Researcher: The target is an anti-sigma factor antagonist, or possibly one domain of it: MISHLTQGSLCAHYKGRKMLAEIRQREGIIVIRPTGRMIGAANAELRQQITEELEEHFEAPKVLFNLEAVTRMDSSGLGTLVSAHVTTSRKGGRTALVNAGAHIRNLLVLGRLMTVFETYETEDEAVLAMTAE

The starting binder is a nanobody: QVQLQESGGGLVQAGGSLRLSCAASGSISGAILVGWYRQAPGKLRELVAAIFGGDVTLYADSVKGRFTISRDNAKNTVYLQMNSLKAEDTAVYYCNALLDEDDDPNQYWGQGTQVTVSS

In silico complex, binder last:
């Protein structure tokens, strides 16, 4: 039986697959919180998890990545965030990042991606901005 | 250390096409991103198109459907095919590669190539 996620978030196996990110909703925003290392092969599985979530349920989705629990990111990890942005933008939605560590922020600045991703300091700030009238 | 050299710019009529090339002096197959940026007079340098992790492409909204980024790793070359050019595409186009060498990311920029679109 698929467990219901009513409040907060749980790490659960869905269809025999371990979920690599906590996915929850907050005020109509899809909050995606990856944990651990966003490197190598782990990004393929995470990308698949995110793609399935975005394709099944939302038109003009509002997606927020909370990167507080990400300890390492490589080029494939950055590609995962970009891939989610591309999918979201194609559907008319928007993508934001919060709690990006110094390394991730440096990659965003160097790649001039600060105009691609809305960035905020906290999840509360991001939710306020993404739900503004 | 990698050196990048752009080519293929020039003067073209609106509606026309150009293909930009960026030749790298060394391997860029492991780069975090490779991409094209542009800067018009009096404006900030902006992303046009980039390839992340070897396969994910991102385009600025203003060029989607008209521009295509690609690369040939065997030739260490990145391309930007620009179709249906508009006057607002006039800018200096720069190639960029971002490499994360031993957790120390470094950017390499080319010298730029001028693209001028006349109406």
């Amino acid at each position: 039986m698929i467990s219901h996620l009513t409040q907060g978030s749980l790490c659960a196996h869905y269809k025999g697959r371990k979920m690599l990110a906590e996915i929850r909703q907050r005020e109509g925003i899809i909050v995606i919180r990856p944990t651990g290392r966003m490197i190598g092969a782990a990004n393929a599985e995470l990308r698949q998890q995110i793609t399935e979530e975005l394709e099944e349920h939302f038109e003009a989705p509002k997606v927020l990545f909370n990167l507080e629990a990400v300890t390492r990111m490589d080029s494939s990890g950055l590609g995962t965030l970009v891939s989610a942005h591309v999918t979201t933008s194609r559907k008319g939605g928007r993508t934001a990042l919060v709690n990006a560590g110094a390394h991730i922020r440096n990659l965003l600045v160097l790649g001039r991606l600060m105009t691609v991703f809305e960035t905020y300091e906290t999840e509360d700030e991001a939710v306020l901005a993404m739900t503004a009238e | 250390q990698v050196q990048l050299q752009e080519s293929g710019g020039g003067l073209v009529q609106a509606g026309g096409s150009l293909r930009l090339s960026c030749a790298a002096s060394g391997s860029i197959s492991g780069a975090i991103l490779v991409g094209w940026y542009r800067q018009a007079p009096g404006k900030l340098r902006e992303l046009v198109a980039a390839i992340f992790g070897g396969d994910v492409t991102l385009y600025a909204d203003s060029v989607k459907g008209r521009f295509t980024i690609s690369r040939d790793n065997a030739k260490n070359t990145v391309y930007l095919q620009m179709n249906s050019l508009k006057a607002e595409d006039t800018a200096v186009y720069y190639c960029n590669a971002l490499l994360d060498e031993d957790d120390d990311p470094n950017q390499y920029w080319g010298q730029g190539t001028q693209v001028t679109v006349s109406s």

Where do they meet?

Modeller: At a mostly helical site, where target L78, V82, L107, L110 and L113 offer a hydrophobic surface alongside R47, R72 and R112. The binder's CDR1 sits by target S75, CDR2 around V82 and CDR3 around L110. Numbering runs sequentially along each chain, without an antibody scheme. The structures are predicted and every binding outcome is computed from their interfaces, so nothing here is measured.

Researcher: For binding to the target, is D100K in CDR3 an upgrade or a downgrade?

Modeller: A predicted downgrade. Binder D100 grazes target H103, while the lysine finds no lasting partner. Binder P105 also loses H103, and binder Q107 loses its hydrogen bond to the backbone of target L110. The charge reversal may unsettle the loop.

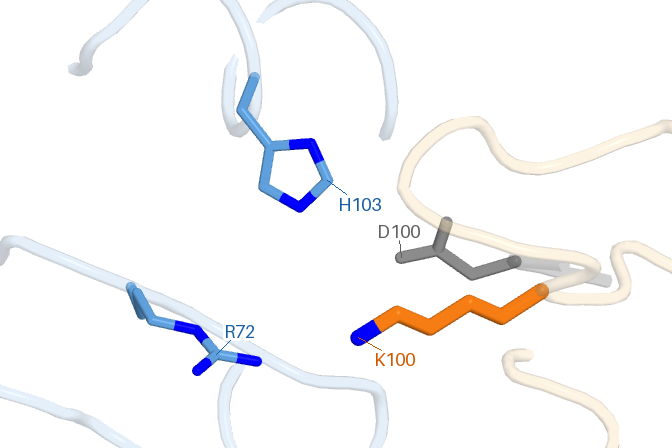
D100K near target R72 and H103, with the old side chain gray, the new one orange and target residues blue. The close-ups each come from a single predicted structure, whose polar contacts are dashed; the text goes by what most predictions agree on, which may be fewer bonds.

Researcher: Do L98V and D103Y together improve affinity?

Modeller: No, predicted affinity is steady, so the parent sequence stays. In CDR3, the smaller valine still reaches target L110. Binder D103 gives up a salt bridge with target R72, and the tyrosine lies against R72 and H103 instead. Binder Q107 loses its hydrogen bond. Gains and losses may cancel, but this step cannot separate the mutations.

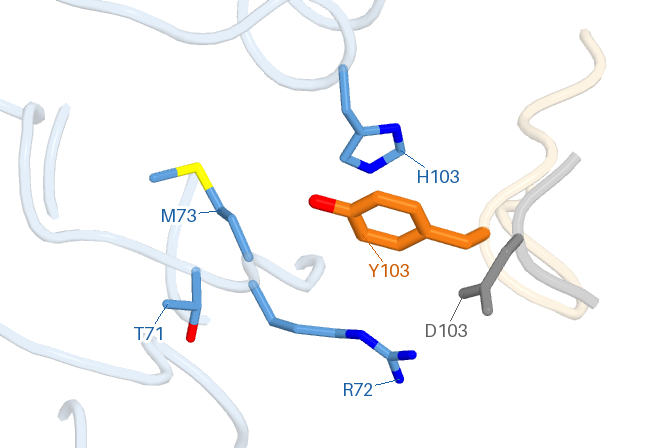
D103Y with target T71, R72, M73 and H103.

Researcher: Report the expected outcome of F52H with L58F, both in CDR2.

Modeller: Likely severely impaired relative to the parent sequence. Binder F52 rests on target L78, V82 and L113, and binder L58 on target V82 and V116. The variant cannot be placed reliably, so its contacts are unknown. A polar histidine may suit this patch poorly, or the phenylalanine may crowd it.

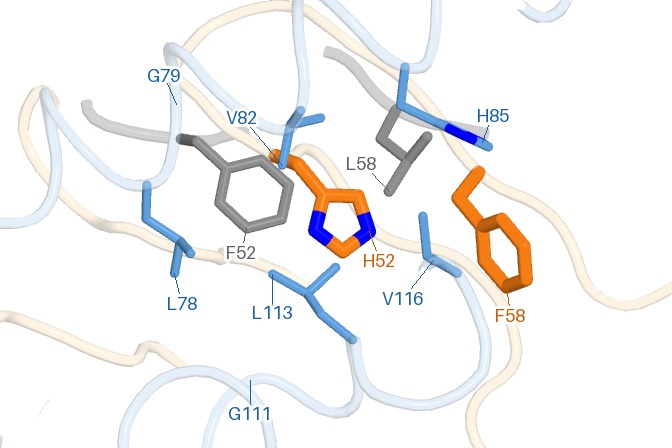
F52H and L58F with target residues including L78, V82, L113 and V116.

Researcher: Is I32L in CDR1 an upgrade or a downgrade?

Modeller: Neither; it is a predicted sideways move and is not kept at this step. The isoleucine touches target S75, and the leucine reaches target D74 and L107 as well. That wider contact brings no evident benefit.

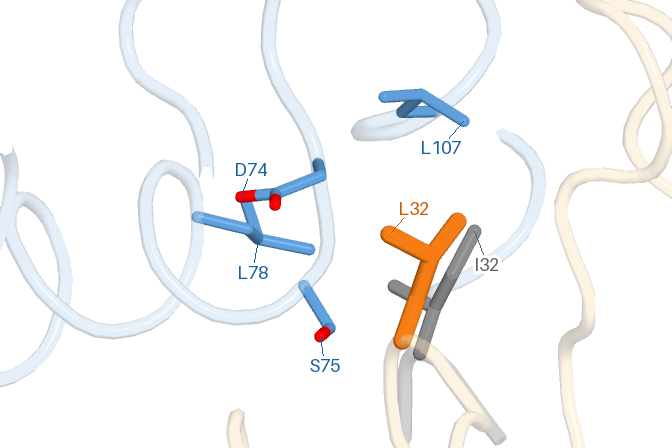
I32L with target D74, S75, L78 and L107.

Researcher: Does L58I improve affinity?

Modeller: No, predicted affinity drops. Isoleucine still meets target V82 and V116, but nearby binder V56 loses touch with target G79. Branching closer to the backbone may alter how CDR2 lies along the helix.

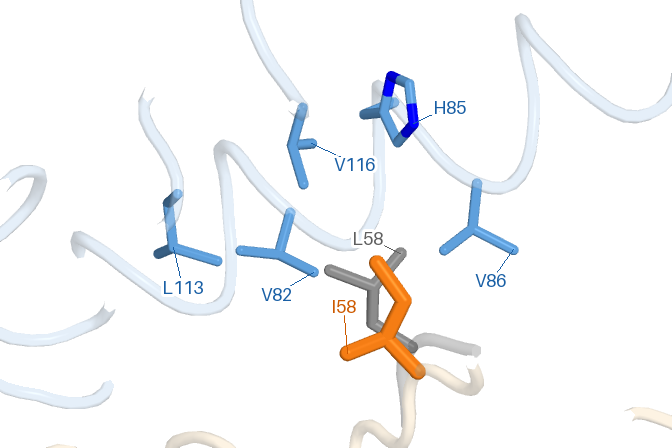
L58I with target V82, H85, V86, L113 and V116.

Researcher: What is the expected outcome of F52W?

Modeller: Binding is likely much impaired. Phenylalanine fits against target L78, V82 and L113, whereas tryptophan yields no trustworthy arrangement of the complex. Both are aromatic, so the larger ring may simply exceed the available space.

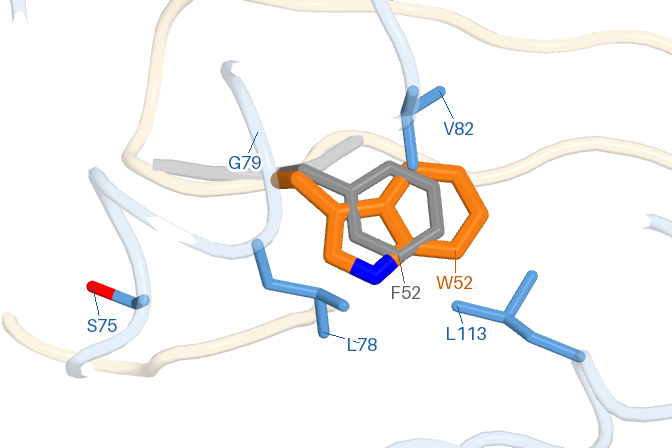
F52W with target S75, L78, G79, V82 and L113.

Researcher: Is L33Y in CDR1 an upgrade or a downgrade?

Modeller: A downgrade, as modelled. The leucine only brushes target G111. Tyrosine lies against it and hydrogen-bonds to the backbone of target L110. These added contacts do not explain the decline.

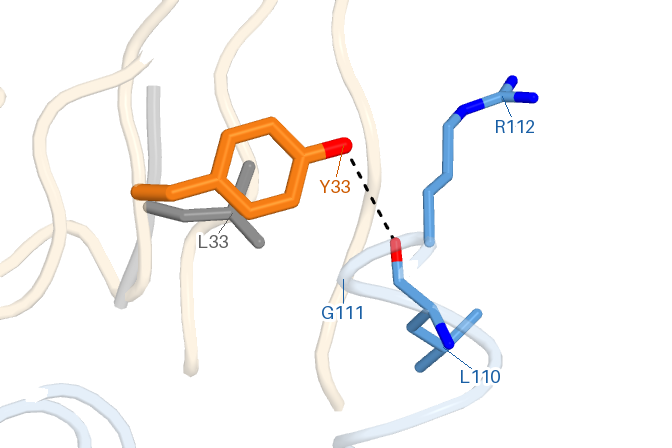
L33Y with target L110, G111 and R112.

Researcher: Tell me whether Q107F in CDR3 improves affinity.

Modeller: No, computed affinity falls. Glutamine both touches target L110 and hydrogen-bonds to its backbone. Phenylalanine contacts target L110 and G111, but its ring cannot make that bond. The binder shifts, and its V56, L98 and P105 lose target G79, L110 and H103 respectively. Extra bulk in place of a polar group may be what moves it.

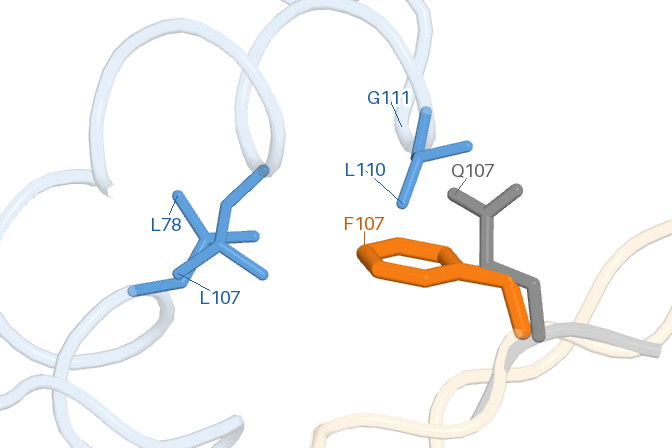
Q107F with target L78, L107, L110 and G111, the old binder laid onto the new pose.

Researcher: Report the expected outcome of L33R.

Modeller: Likely far weaker than the parent sequence. Leucine's faint contact with target G111 gives way to a complex too uncertain to interpret. Repulsion from nearby target R112 is possible, though the decline with tyrosine also suggests little tolerance for larger, more polar side chains here.

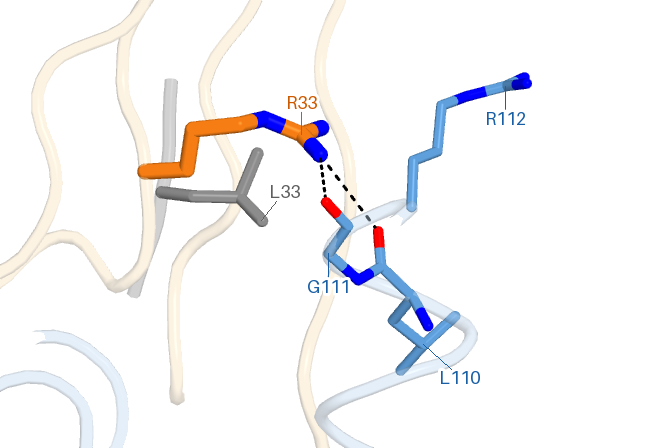
L33R with target L110, G111 and R112.

Researcher: Is D55E in CDR2 an upgrade or a downgrade?

Modeller: Neither, by prediction, so the starting design remains the parent sequence. Aspartate forms a salt bridge with target R47, while the longer glutamate holds no stable contact. The bridge seems to contribute little, as is common when water competes for the charges.

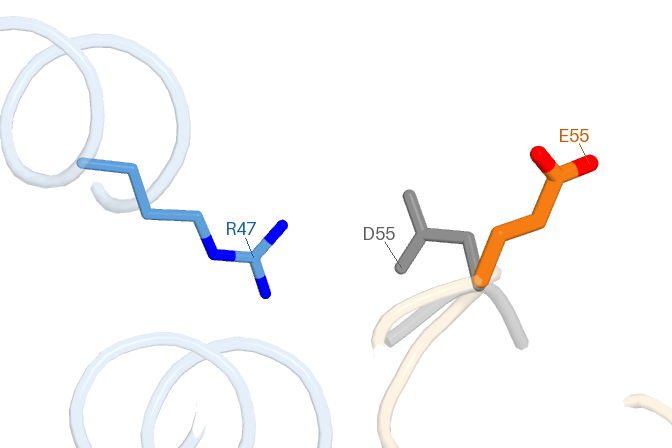
D55E with target R47.

Researcher: Does N106V in the binder's CDR3 improve affinity?

Modeller: Yes, predicted affinity improves, and the mutation is carried forward. Neither asparagine nor valine makes a persistent target contact, although binder V56 now reaches target R47. Valine might favor a useful loop shape, but the contacts offer no direct explanation.

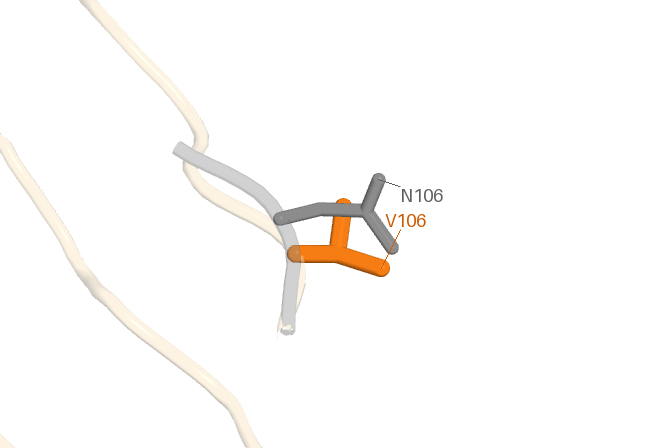
Binder N106V, with no target residue close enough to be drawn.

Researcher: What is expected from I32L together with V34L?

Modeller: Binding is likely improved, and both CDR1 mutations join the parent sequence. Binder I32 touches target S75 and L107, whereas L32 rests on target D74 and makes a backbone hydrogen bond to S75. Binder position 34 has no steady target contact with either side chain. Binder A31 and G53 also gain backbone hydrogen bonds to S75, and binder F52 adds target G79. Meanwhile, binder D55 loses its salt bridge with target R47, and binder D100 a hydrogen bond to target H103.

The loops appear to settle around S75. I32L alone is neutral in the earlier parent sequence, so V34L may matter, but no variant isolates it.

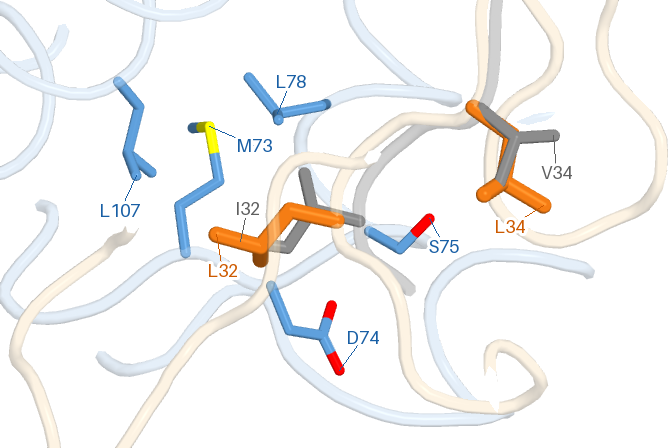
I32L and V34L with target M73, D74, S75, L78 and L107.

Researcher: Is V56I in CDR2 an upgrade or a downgrade?

Modeller: Neither; predicted binding is about level, and valine stays. Both side chains lie against target R47, G79, V82 and S83. The extra carbon seems to fit without reaching anything new.

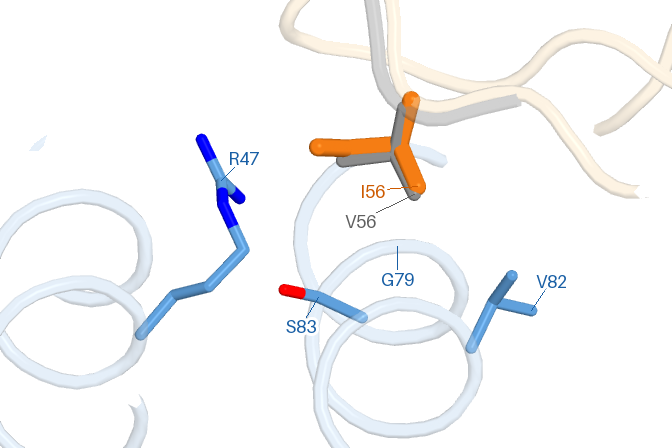
V56I with target R47, G79, V82 and S83.

Researcher: Does Q107N improve affinity?

Modeller: Yes, modelled affinity rises, and this variant becomes the parent sequence. The shorter asparagine gives up packing against target L110 but keeps the hydrogen bond to its backbone and adds one to target R112. Binder Y37, in the framework, loses its bond to the backbone of target G111. Taken with Q107F, this suggests that a compact amide suits the polar groups at this helix end.

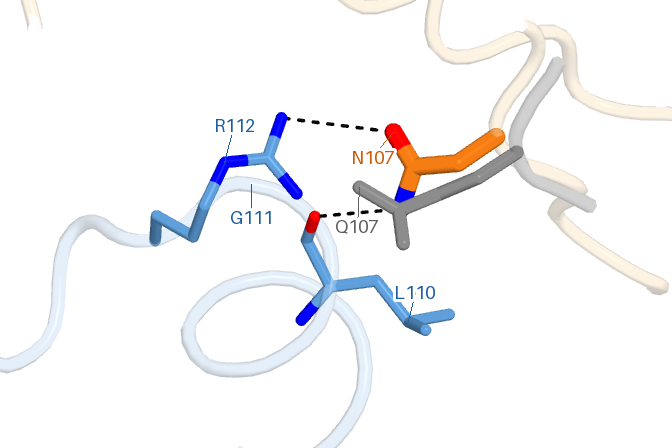
Q107N with target L110, G111 and R112.

Researcher: Report the expected outcome of F52Y.

Modeller: Likely impaired, so phenylalanine stays. Tyrosine keeps target V82 and L113 and hydrogen-bonds to the backbone of target G111, but loses target L78 and G79. Binder L32 gains packing with target S75, and binder D55 regains its bridge to target R47. However, binder A31, L32 and G53 lose backbone hydrogen bonds to S75. Accommodating the hydroxyl may displace the ring and the loops around it.

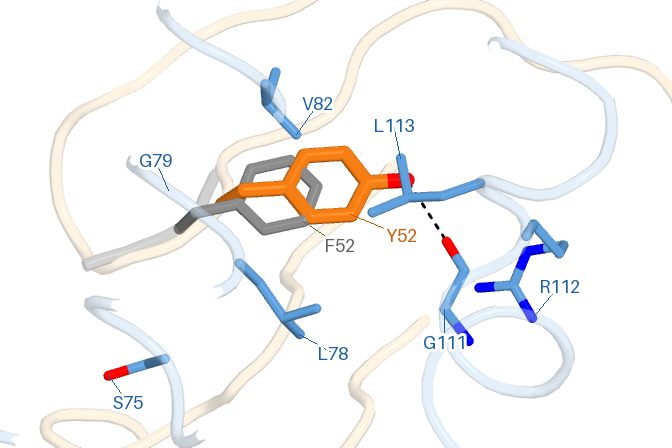
F52Y with target residues including S75, L78, G79, V82, G111 and L113.

Researcher: Which design is best overall?

Modeller: The one carrying I32L, V34L, N106V and Q107N. It is predicted to bind far better than the start, with a confidently modelled interface. Its sequence is: QVQLQESGGGLVQAGGSLRLSCAASGSISGALLLGWYRQAPGKLRELVAAIFGGDVTLYADSVKGRFTISRDNAKNTVYLQMNSLKAEDTAVYYCNALLDEDDDPVNYWGQGTQVTVSS

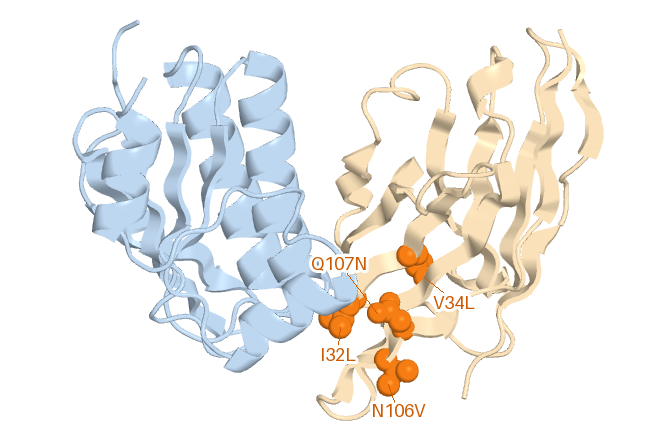
The whole final complex, with the target pale blue, the binder pale orange and side chains that differ from the start as orange spheres.

Researcher: What does this target want from a binder?

Modeller: The predictions favor closely fitted hydrophobic side chains with hydrogen bonds beside them. In CDR2, that means phenylalanine at 52 against target L78, G79, V82 and L113, with valine or isoleucine at 56 and leucine at 58 around target V82. In CDR3, binder L98 and P105 cover target L110.

They also favor leucines at binder 32 and 34 as a pair, with the CDR1 and CDR2 backbones bonding to target S75, and valine at binder 106 despite its lack of direct contact. Binder 107 does best as a small amide linking the target's L110 backbone and R112, an arginine also held by binder Y37, N96 and W109.

The predictions disfavor tryptophan or tyrosine at binder 52, F52H combined with L58F, isoleucine at 58, tyrosine or arginine at 33, lysine at 100 and phenylalanine at 107. The salt bridge to target R47 appears dispensable, and an added contact alone is no assurance of better predicted binding.